The target is a DUF4258 domain-containing protein from Pseudomonadota: MDLTHHAVERMQQRGIARAELDCLLRYGRPEYDHHGGRIFFVDKSSRRRLAAHFGSRLAERVGRLYAVVGHDGAVLTVGHRFHRIKRH

The starting design is an 82-residue minibinder: MDLEEGITESKRLAKELEGYKGADHKRAIELLKQIIEAAKKNDLESVEKIALELVMTAAVTDPALDDVIDFAASLLIWVRAQ

Co-folded model of the target and the binder:
Amino acid sequence: MDLTHHAVERMQQRGIARAELDCLLRYGRPEYDHHGGRIFFVDKSSRRRLAAHFGSRLAERVGRLYAVVGHDGAVLTVGHRFHRIKRH
Amino acid sequence: MDLEEGITESKRLAKELEGYKGADHKRAIELLKQIIEAAKKNDLESVEKIALELVMTAAVTDPALDDVIDFAASLLIWVRAQ
Repeated sequence: MDLTHHAVERMQQRGIARAELDCLLRYGRPEYDHHGGRIFFVDKSSRRRLAAHFGSRLAERVGRLYAVVGHDGAVLTVGHRFHRIKRH
Repeated sequence: MDLEEGITESKRLAKELEGYKGADHKRAIELLKQIIEAAKKNDLESVEKIALELVMTAAVTDPALDDVIDFAASLLIWVRAQ
């Protein structure tokens, strides 16, 4: 799966490893959402399965991620899904 | 995340983007304003639809939209869990 230049830069800036993105894309698809199939994240049950199979550190790191995928299948960006409002 | 946090963050992000002239920045501001109005009405279906459109709009290479896409993604995922 191809990454845009923005997605590569975002991963480098955020310390997101390619293996973590690959894991997110493999285990993180929402089931049968005809309107929302363009964003990947790992739900609580998948996070628990990841922890059981691959260890809690990997599951924690992947569980914080989201990826946006374009209609052509390219990963447009990767980020952290638990965006907390920055308080001044 | 909750709807009040969504309103507050949407207002903050829209204000931060006001200095930008690009079509994507202007569209992002419009969508953030629509999120505020839908959230005030507790219209979660509209919040979900608009947040998805904002994610897809903000998924461009412009760093100014990085915080917008993180917020929109957080909001979208939260709404879908409700």

The site centres on the target's strands, where Ile39, Phe41, Tyr66 and Val68 form a largely hydrophobic surface. Around it, the target presents His6, Arg10 and Arg14 on a helix, a charged stretch with Arg29, Glu31 and Asp33, and a loop running from Arg81 to Ile85. The binder meets this site mainly with its third and fourth helices. Every structure and binding outcome here comes from prediction, and none from measurement.

Each round mutates the incumbent, the best binder so far.

## Round 1: position 61

The binder's Thr61 sits in a loop, against the target's His6. Would Thr61Pro hurt how this binder sticks to the target? No, the prediction shows no real effect.

Proline rests on the same histidine, while the binder's Glu9 loses touch with the target's Ile85. The loop seems to accept either residue, and the starting design remains the incumbent.

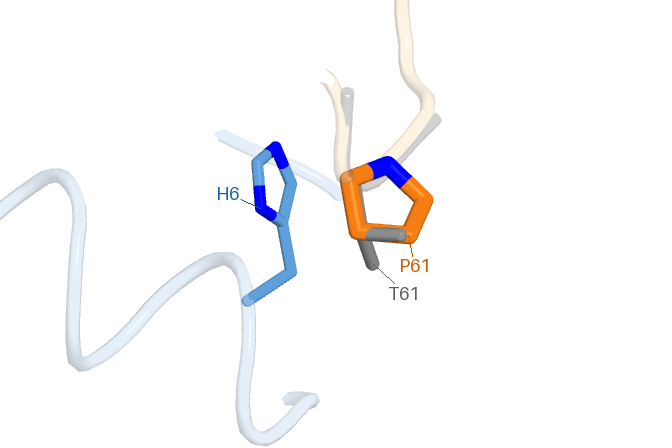
Thr61Pro beside the target's His6, with the old side chain gray, the new one orange and target residues blue. In every panel, a dashed line is a polar contact in that particular model; the text goes by what most predictions agree on, which may be fewer bonds.

## Round 2: positions 59 and 70

The binder's loop residue Ala59 grazes the target's Leu76. Its Asp70, on helix 4, forms salt bridges with the target's Arg10 and Arg14 and a hydrogen bond to Tyr66. What's the binding verdict on Ala59Met/Asp70His? Unfavorable: predicted binding is far weaker.

No reliable complex emerges. Removing the carboxylate that pairs with those arginines is a plausible cause, but the larger methionine may share the blame.

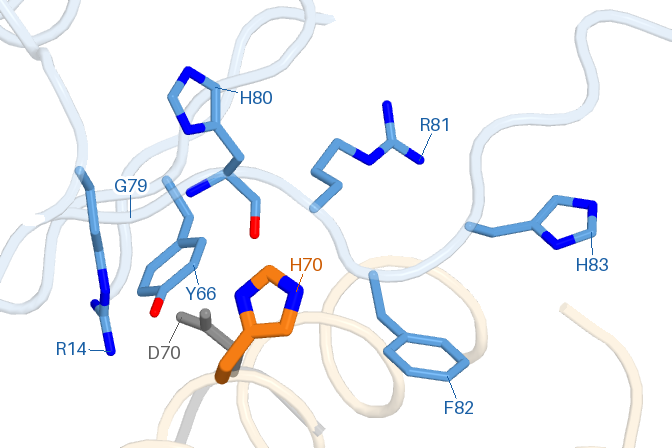
Asp70His, with target residues including Arg14, Tyr66 and His83.

## Round 3: positions 61 and 76

Consider Thr61Pro/Leu76Val, which changes the threonine beside the target's His6 and shortens a helix 4 leucine lying on the target's Ile39. Does it raise, lower, or preserve binding? It preserves it, by prediction.

Both new residues keep the old partners. The binder shifts, bringing its Leu52 onto the target's Asp33 and losing the hydrogen bond from its Glu9 to the target's His83. Gains and losses may cancel, and the incumbent stays.

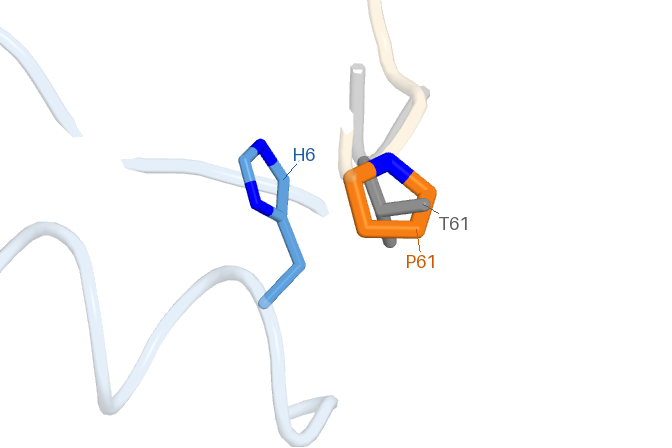
Thr61Pro in this double mutant, with the target's His6.

## Round 4: positions 48 and 71

On helix 3, the binder's Glu48 lies near another negative charge, the target's Asp33. On helix 4, its Phe71 leans on the target's His83. Would Glu48Lys/Phe71Leu hurt binding? No, it is predicted to help, and this becomes the incumbent.

The binder settles differently: its Lys48 forms a salt bridge with the target's Glu31, and its Leu71 just brushes the target's Phe82. Trading repulsion for attraction is an appealing explanation, though this round alone cannot separate the mutations.

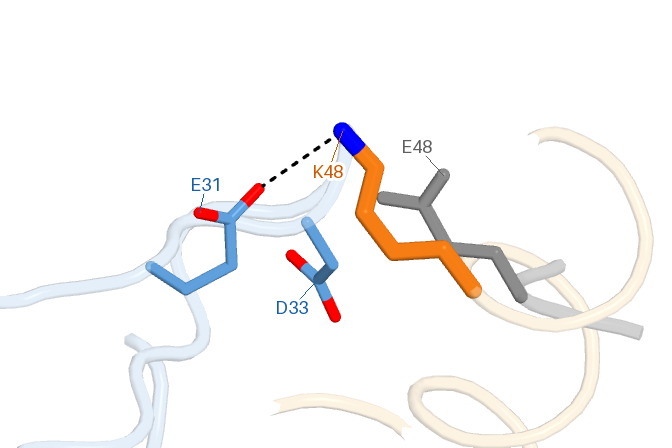
Glu48Lys with the target's Glu31 and Asp33.

## Round 5: position 77

The binder's Ile77, on helix 4, nestles against the target's Phe41 and Arg81. What's the verdict on Ile77Leu? Unfavorable: computed binding is weaker.

Leucine reaches the same partners, and nearby packing shows both gains and losses, so the contacts offer no clear explanation. Isoleucine's branching may simply fit this spot better.

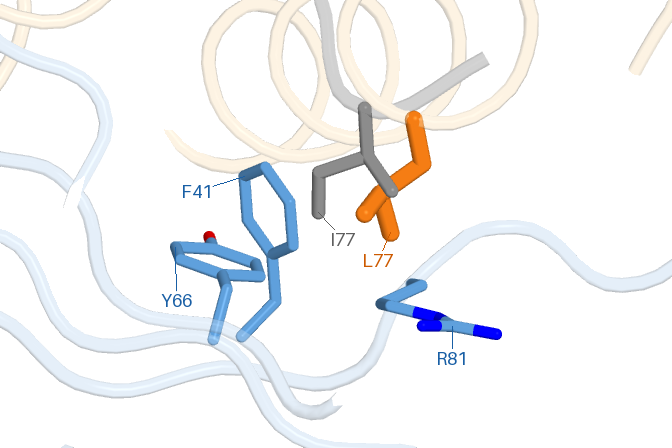
Ile77Leu with the target's Phe41, Tyr66 and Arg81.

## Round 6: positions 55 and 74

Consider Val55Trp/Ser74Phe. The valine, on helix 3, touches the target's Val68, while the serine, on helix 4, lies against the target's Phe82 and hydrogen bonds to its backbone. Does binding rise, fall or hold? It is predicted to fall sharply.

The binder can no longer be placed with confidence. Either large ring could crowd the interface, and phenylalanine has no hydroxyl to replace serine's.

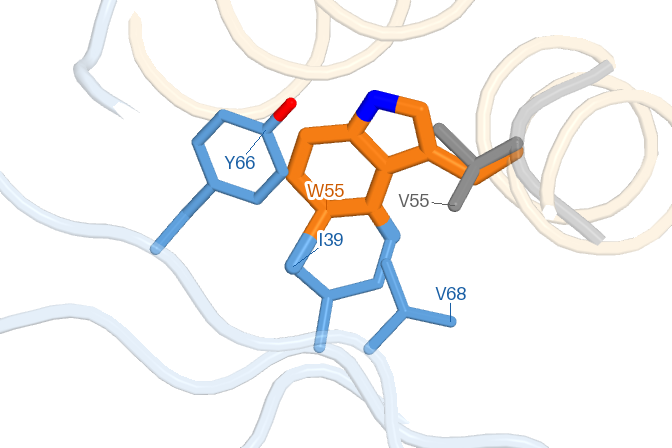
Val55Trp with the target's Ile39, Tyr66 and Val68.

## Round 7: position 48

The incumbent's Lys48 pairs with the target's Glu31. Would returning to glutamate, with Lys48Glu, hurt binding? Yes, it's predicted to hurt.

Glutamate finds no lasting partner, and the binder's Met56 and Ala59 lose their packing against the target's Val68 and Leu76, respectively. With position 48 now isolated, we can infer that a positive charge suits this acidic edge better than a negative one.

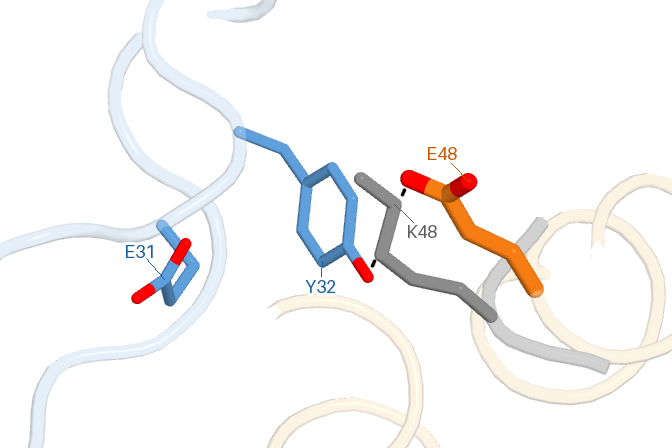
Lys48Glu with the target's Glu31 and Tyr32.

## Round 8: position 73

The binder's small Ala73, on helix 4, sits against the target's Tyr66. What's the binding verdict on Ala73Leu? Unfavorable: the modelled interaction weakens.

Leucine still touches the tyrosine, but the binder's Asp70 loses its hydrogen bond to that residue and its salt bridge to the target's Arg14. The added bulk probably disturbs the close fit needed by the polar contacts one helical turn away.

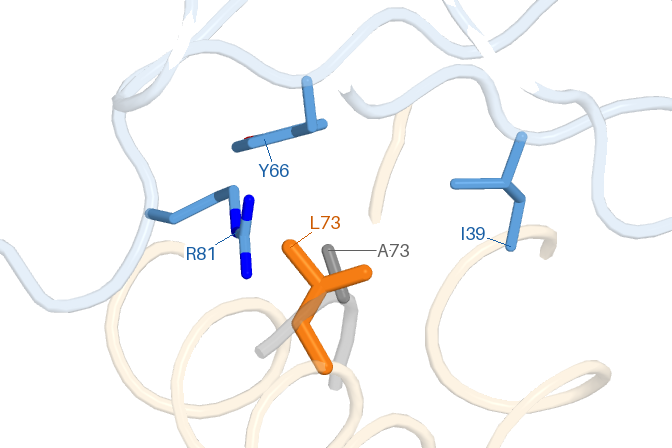
Ala73Leu with the target's Ile39, Tyr66 and Arg81.

## Round 9: positions 61 and 80

Consider Thr61Pro/Arg80His. The threonine now only skims the target's His6. The arginine, late in helix 4, touches the target's Phe41, pairs with Glu31 and hydrogen bonds to the Pro30 backbone, while lying near the positive Arg29. Do these mutations raise, lower, or preserve binding? They raise predicted binding greatly, and both are carried forward.

The binder's His80 hydrogen bonds to the target's Arg29 and rests against it and Phe41. Proline sits more fully on the target's His6, although the binder's Lys48 loses its salt bridge. Since proline alone made little difference in round 1, relief of repulsion between arginines is the likelier cause, but proline may matter more in this background.

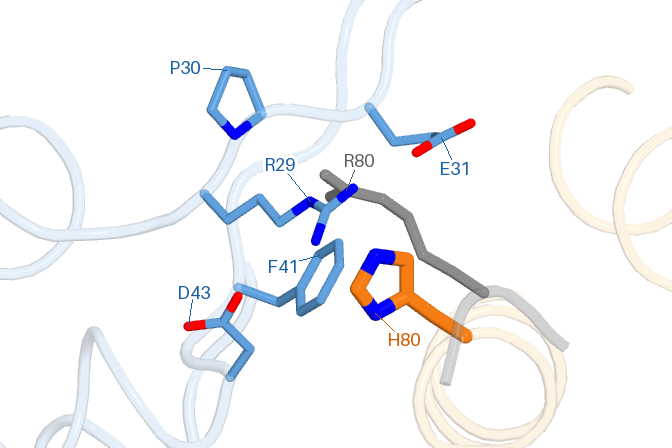
Arg80His, with target residues including Arg29, Glu31 and Phe41.

## Round 10: positions 1 and 56

The binder's Met1 touches the target's Phe82, and its Met56, on helix 3, spreads across the target's Asp33, Gly37, Arg38 and Val68. Would Met1Leu/Met56Lys hurt binding? Yes, it's predicted to hurt badly.

Leucine keeps the phenylalanine contact, while lysine exchanges broad packing for a salt bridge with the target's Asp33. The binder's Val55, Ala59 and Pro61 also lose contacts. A charge pair may be poor compensation for that packing, though neither mutation is tested alone.

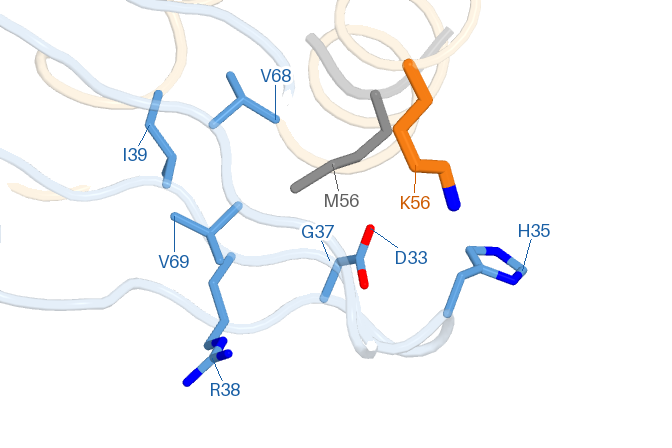
Met56Lys, with target residues including Asp33, Gly37, Arg38 and Val68.

## Round 11: position 52

The binder's Leu52, on helix 3, rests on the target's Asp33. What's the verdict on Leu52Glu? Strongly unfavorable: much weaker binding is expected.

Glutamate stays against the aspartate, and the binder's Val55 and Leu76 come away from the target's Ile39. Placing an acid beside an acid probably creates repulsion that loosens the neighbouring hydrophobic contacts.

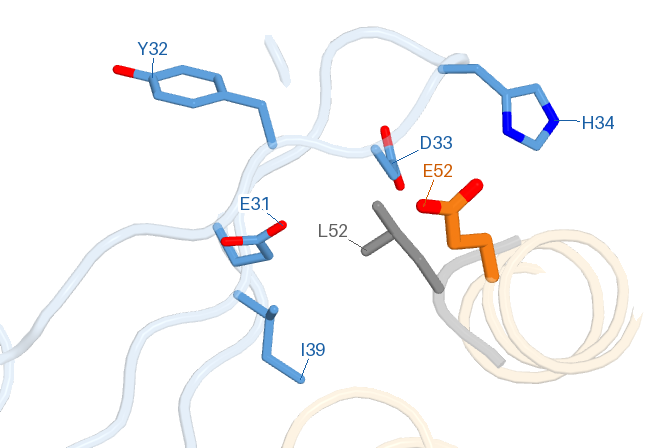
Leu52Glu, with target residues including Glu31, Asp33 and Ile39.

## Round 12: position 73

Consider Ala73Pro, at the alanine facing the target's Tyr66. Does it raise, lower, or preserve binding? It lowers it in the prediction.

Proline touches the target's Ile39 as well as Tyr66, but the binder's Asp70 loses its hydrogen bond to the tyrosine, as it does with leucine here. Proline may also distort helix 4. Both replacements suggest that this position favors something small and comfortable in a helix.

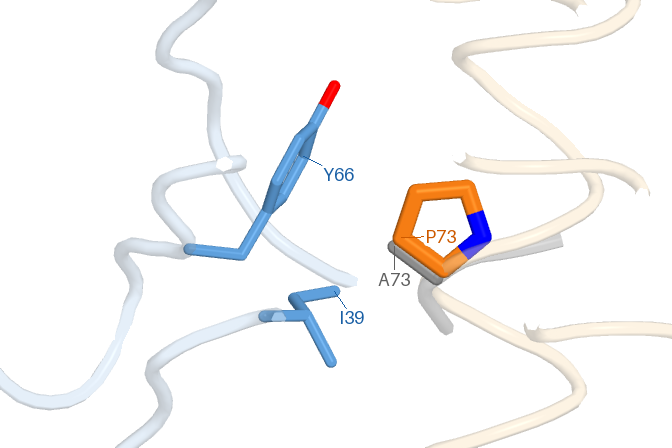
Ala73Pro with the target's Ile39 and Tyr66.

## Round 13: position 71

The incumbent's Leu71 makes no consistent contact with the target. Would Leu71Phe, restoring the starting residue, hurt binding? No, it is actually predicted to help, giving a new incumbent.

Phenylalanine only grazes the target's His83, and the binder's Met1 leaves the target's Phe82, so the contacts do not explain the gain. The result does suggest that lysine was the useful mutation in round 4.

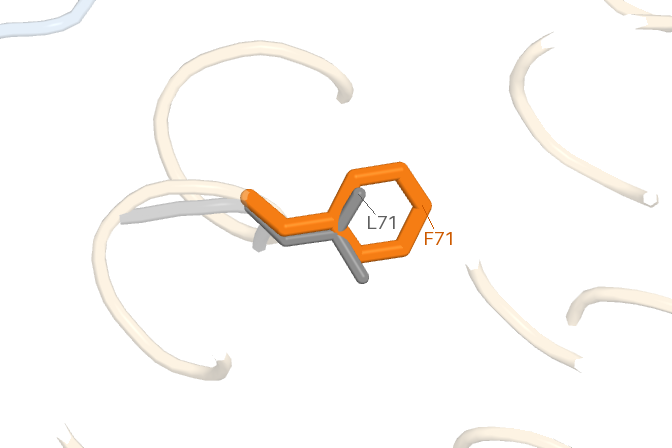
Leu71Phe, with no target residue near enough to be drawn.

## Round 14: position 67

The binder's Asp67, early in helix 4, makes slight contact with the target's His83. What's the binding verdict on Asp67Gly? Favorable: predicted binding is stronger, and glycine joins the incumbent.

Glycine itself has no regular partner, but the binder's Met1 returns to the target's Phe82 and forms a backbone-to-backbone hydrogen bond with His83. Removing the side chain may let the binder's N-terminus approach that loop.

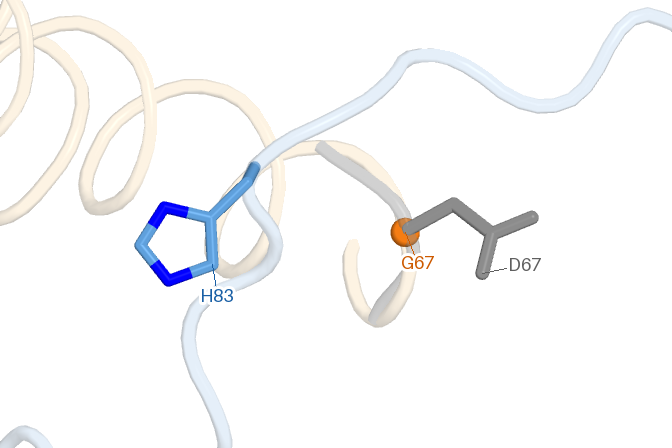
Asp67Gly with the target's His83.

## Round 15: position 52

Consider Leu52Tyr, at a leucine that now touches the target's Glu31, Asp33 and Ile39. Does binding rise, fall or hold? Computed binding falls steeply.

Tyrosine lies against the target's Tyr32 and Asp33 and hydrogen bonds to the Gly37 backbone, but no longer meets Ile39. Farther off, the binder's Asp66 loses its salt bridge to the target's Arg14. Together with round 11, this suggests a place for a medium-sized, nonpolar side chain.

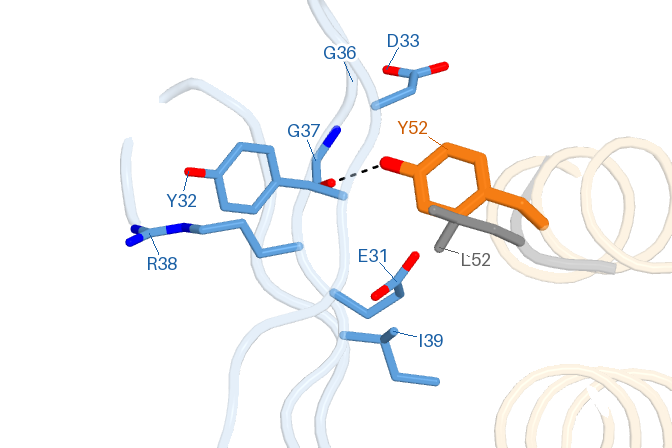
Leu52Tyr, with target residues including Tyr32, Asp33, Gly37 and Ile39.

## Round 16: positions 69 and 80

On helix 4, the binder's Ile69 meets the target's Tyr66, and its His80 lies against the target's Arg29 and Phe41. Would Ile69Phe/His80Gln hurt binding? Yes, the predicted loss is large.

There is no dependable bound structure to inspect. Phenylalanine might crowd the tyrosine, and glutamine might pack less well than histidine's ring, but their effects cannot be separated.

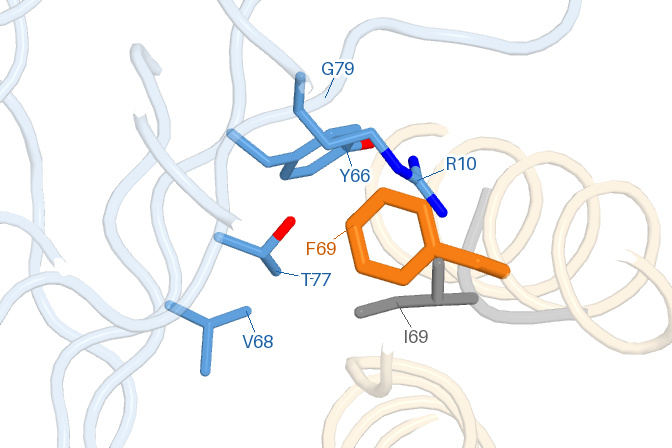
Ile69Phe, with target residues including Arg10, Tyr66 and Val68.

## What does this target want?

The best design is the incumbent from round 14. It carries Glu48Lys/Thr61Pro/Asp67Gly/Arg80His, has a confidently modelled interface, and is predicted to bind far better than the start.

Its sequence is: MDLEEGITESKRLAKELEGYKGADHKRAIELLKQIIEAAKKNDLESVKKIALELVMTAAVPDPALDGVIDFAASLLIWVHAQ

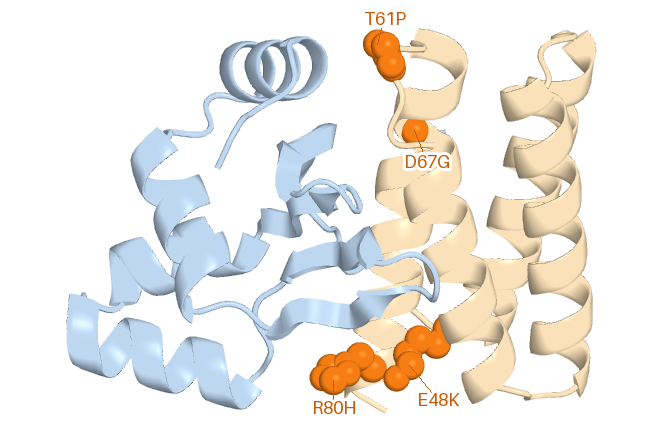
The whole final complex, with the target pale blue, the binder pale orange and side chains that differ from the start as orange spheres.

The predictions favor a closely fitted hydrophobic centre, with the binder's Leu52, Val55, Met56, Ile69, Ala73 and Ile77 covering the target's Ile39, Phe41, Tyr66 and Val68. Single mutations support leucine at 52, alanine at 73 and isoleucine at 77, while evidence for the others comes from paired changes.

Around that centre, they favor matching the target's charges. The binder's Asp66 and Asp70 face the target's Arg10 and Arg14, its Lys48 faces the target's Glu31, and its largely neutral His80 lies beside the target's Arg29. Near the target's loop, the preferred binder has glycine at 67, phenylalanine at 71 and a hydrogen-bonding serine at 74. Binder positions 61 and 76 appear more tolerant.

The predictions argue against like charges at the rim, proline within helix 4, and added bulk or charge in the centre, even when it brings a new hydrogen bond or salt bridge.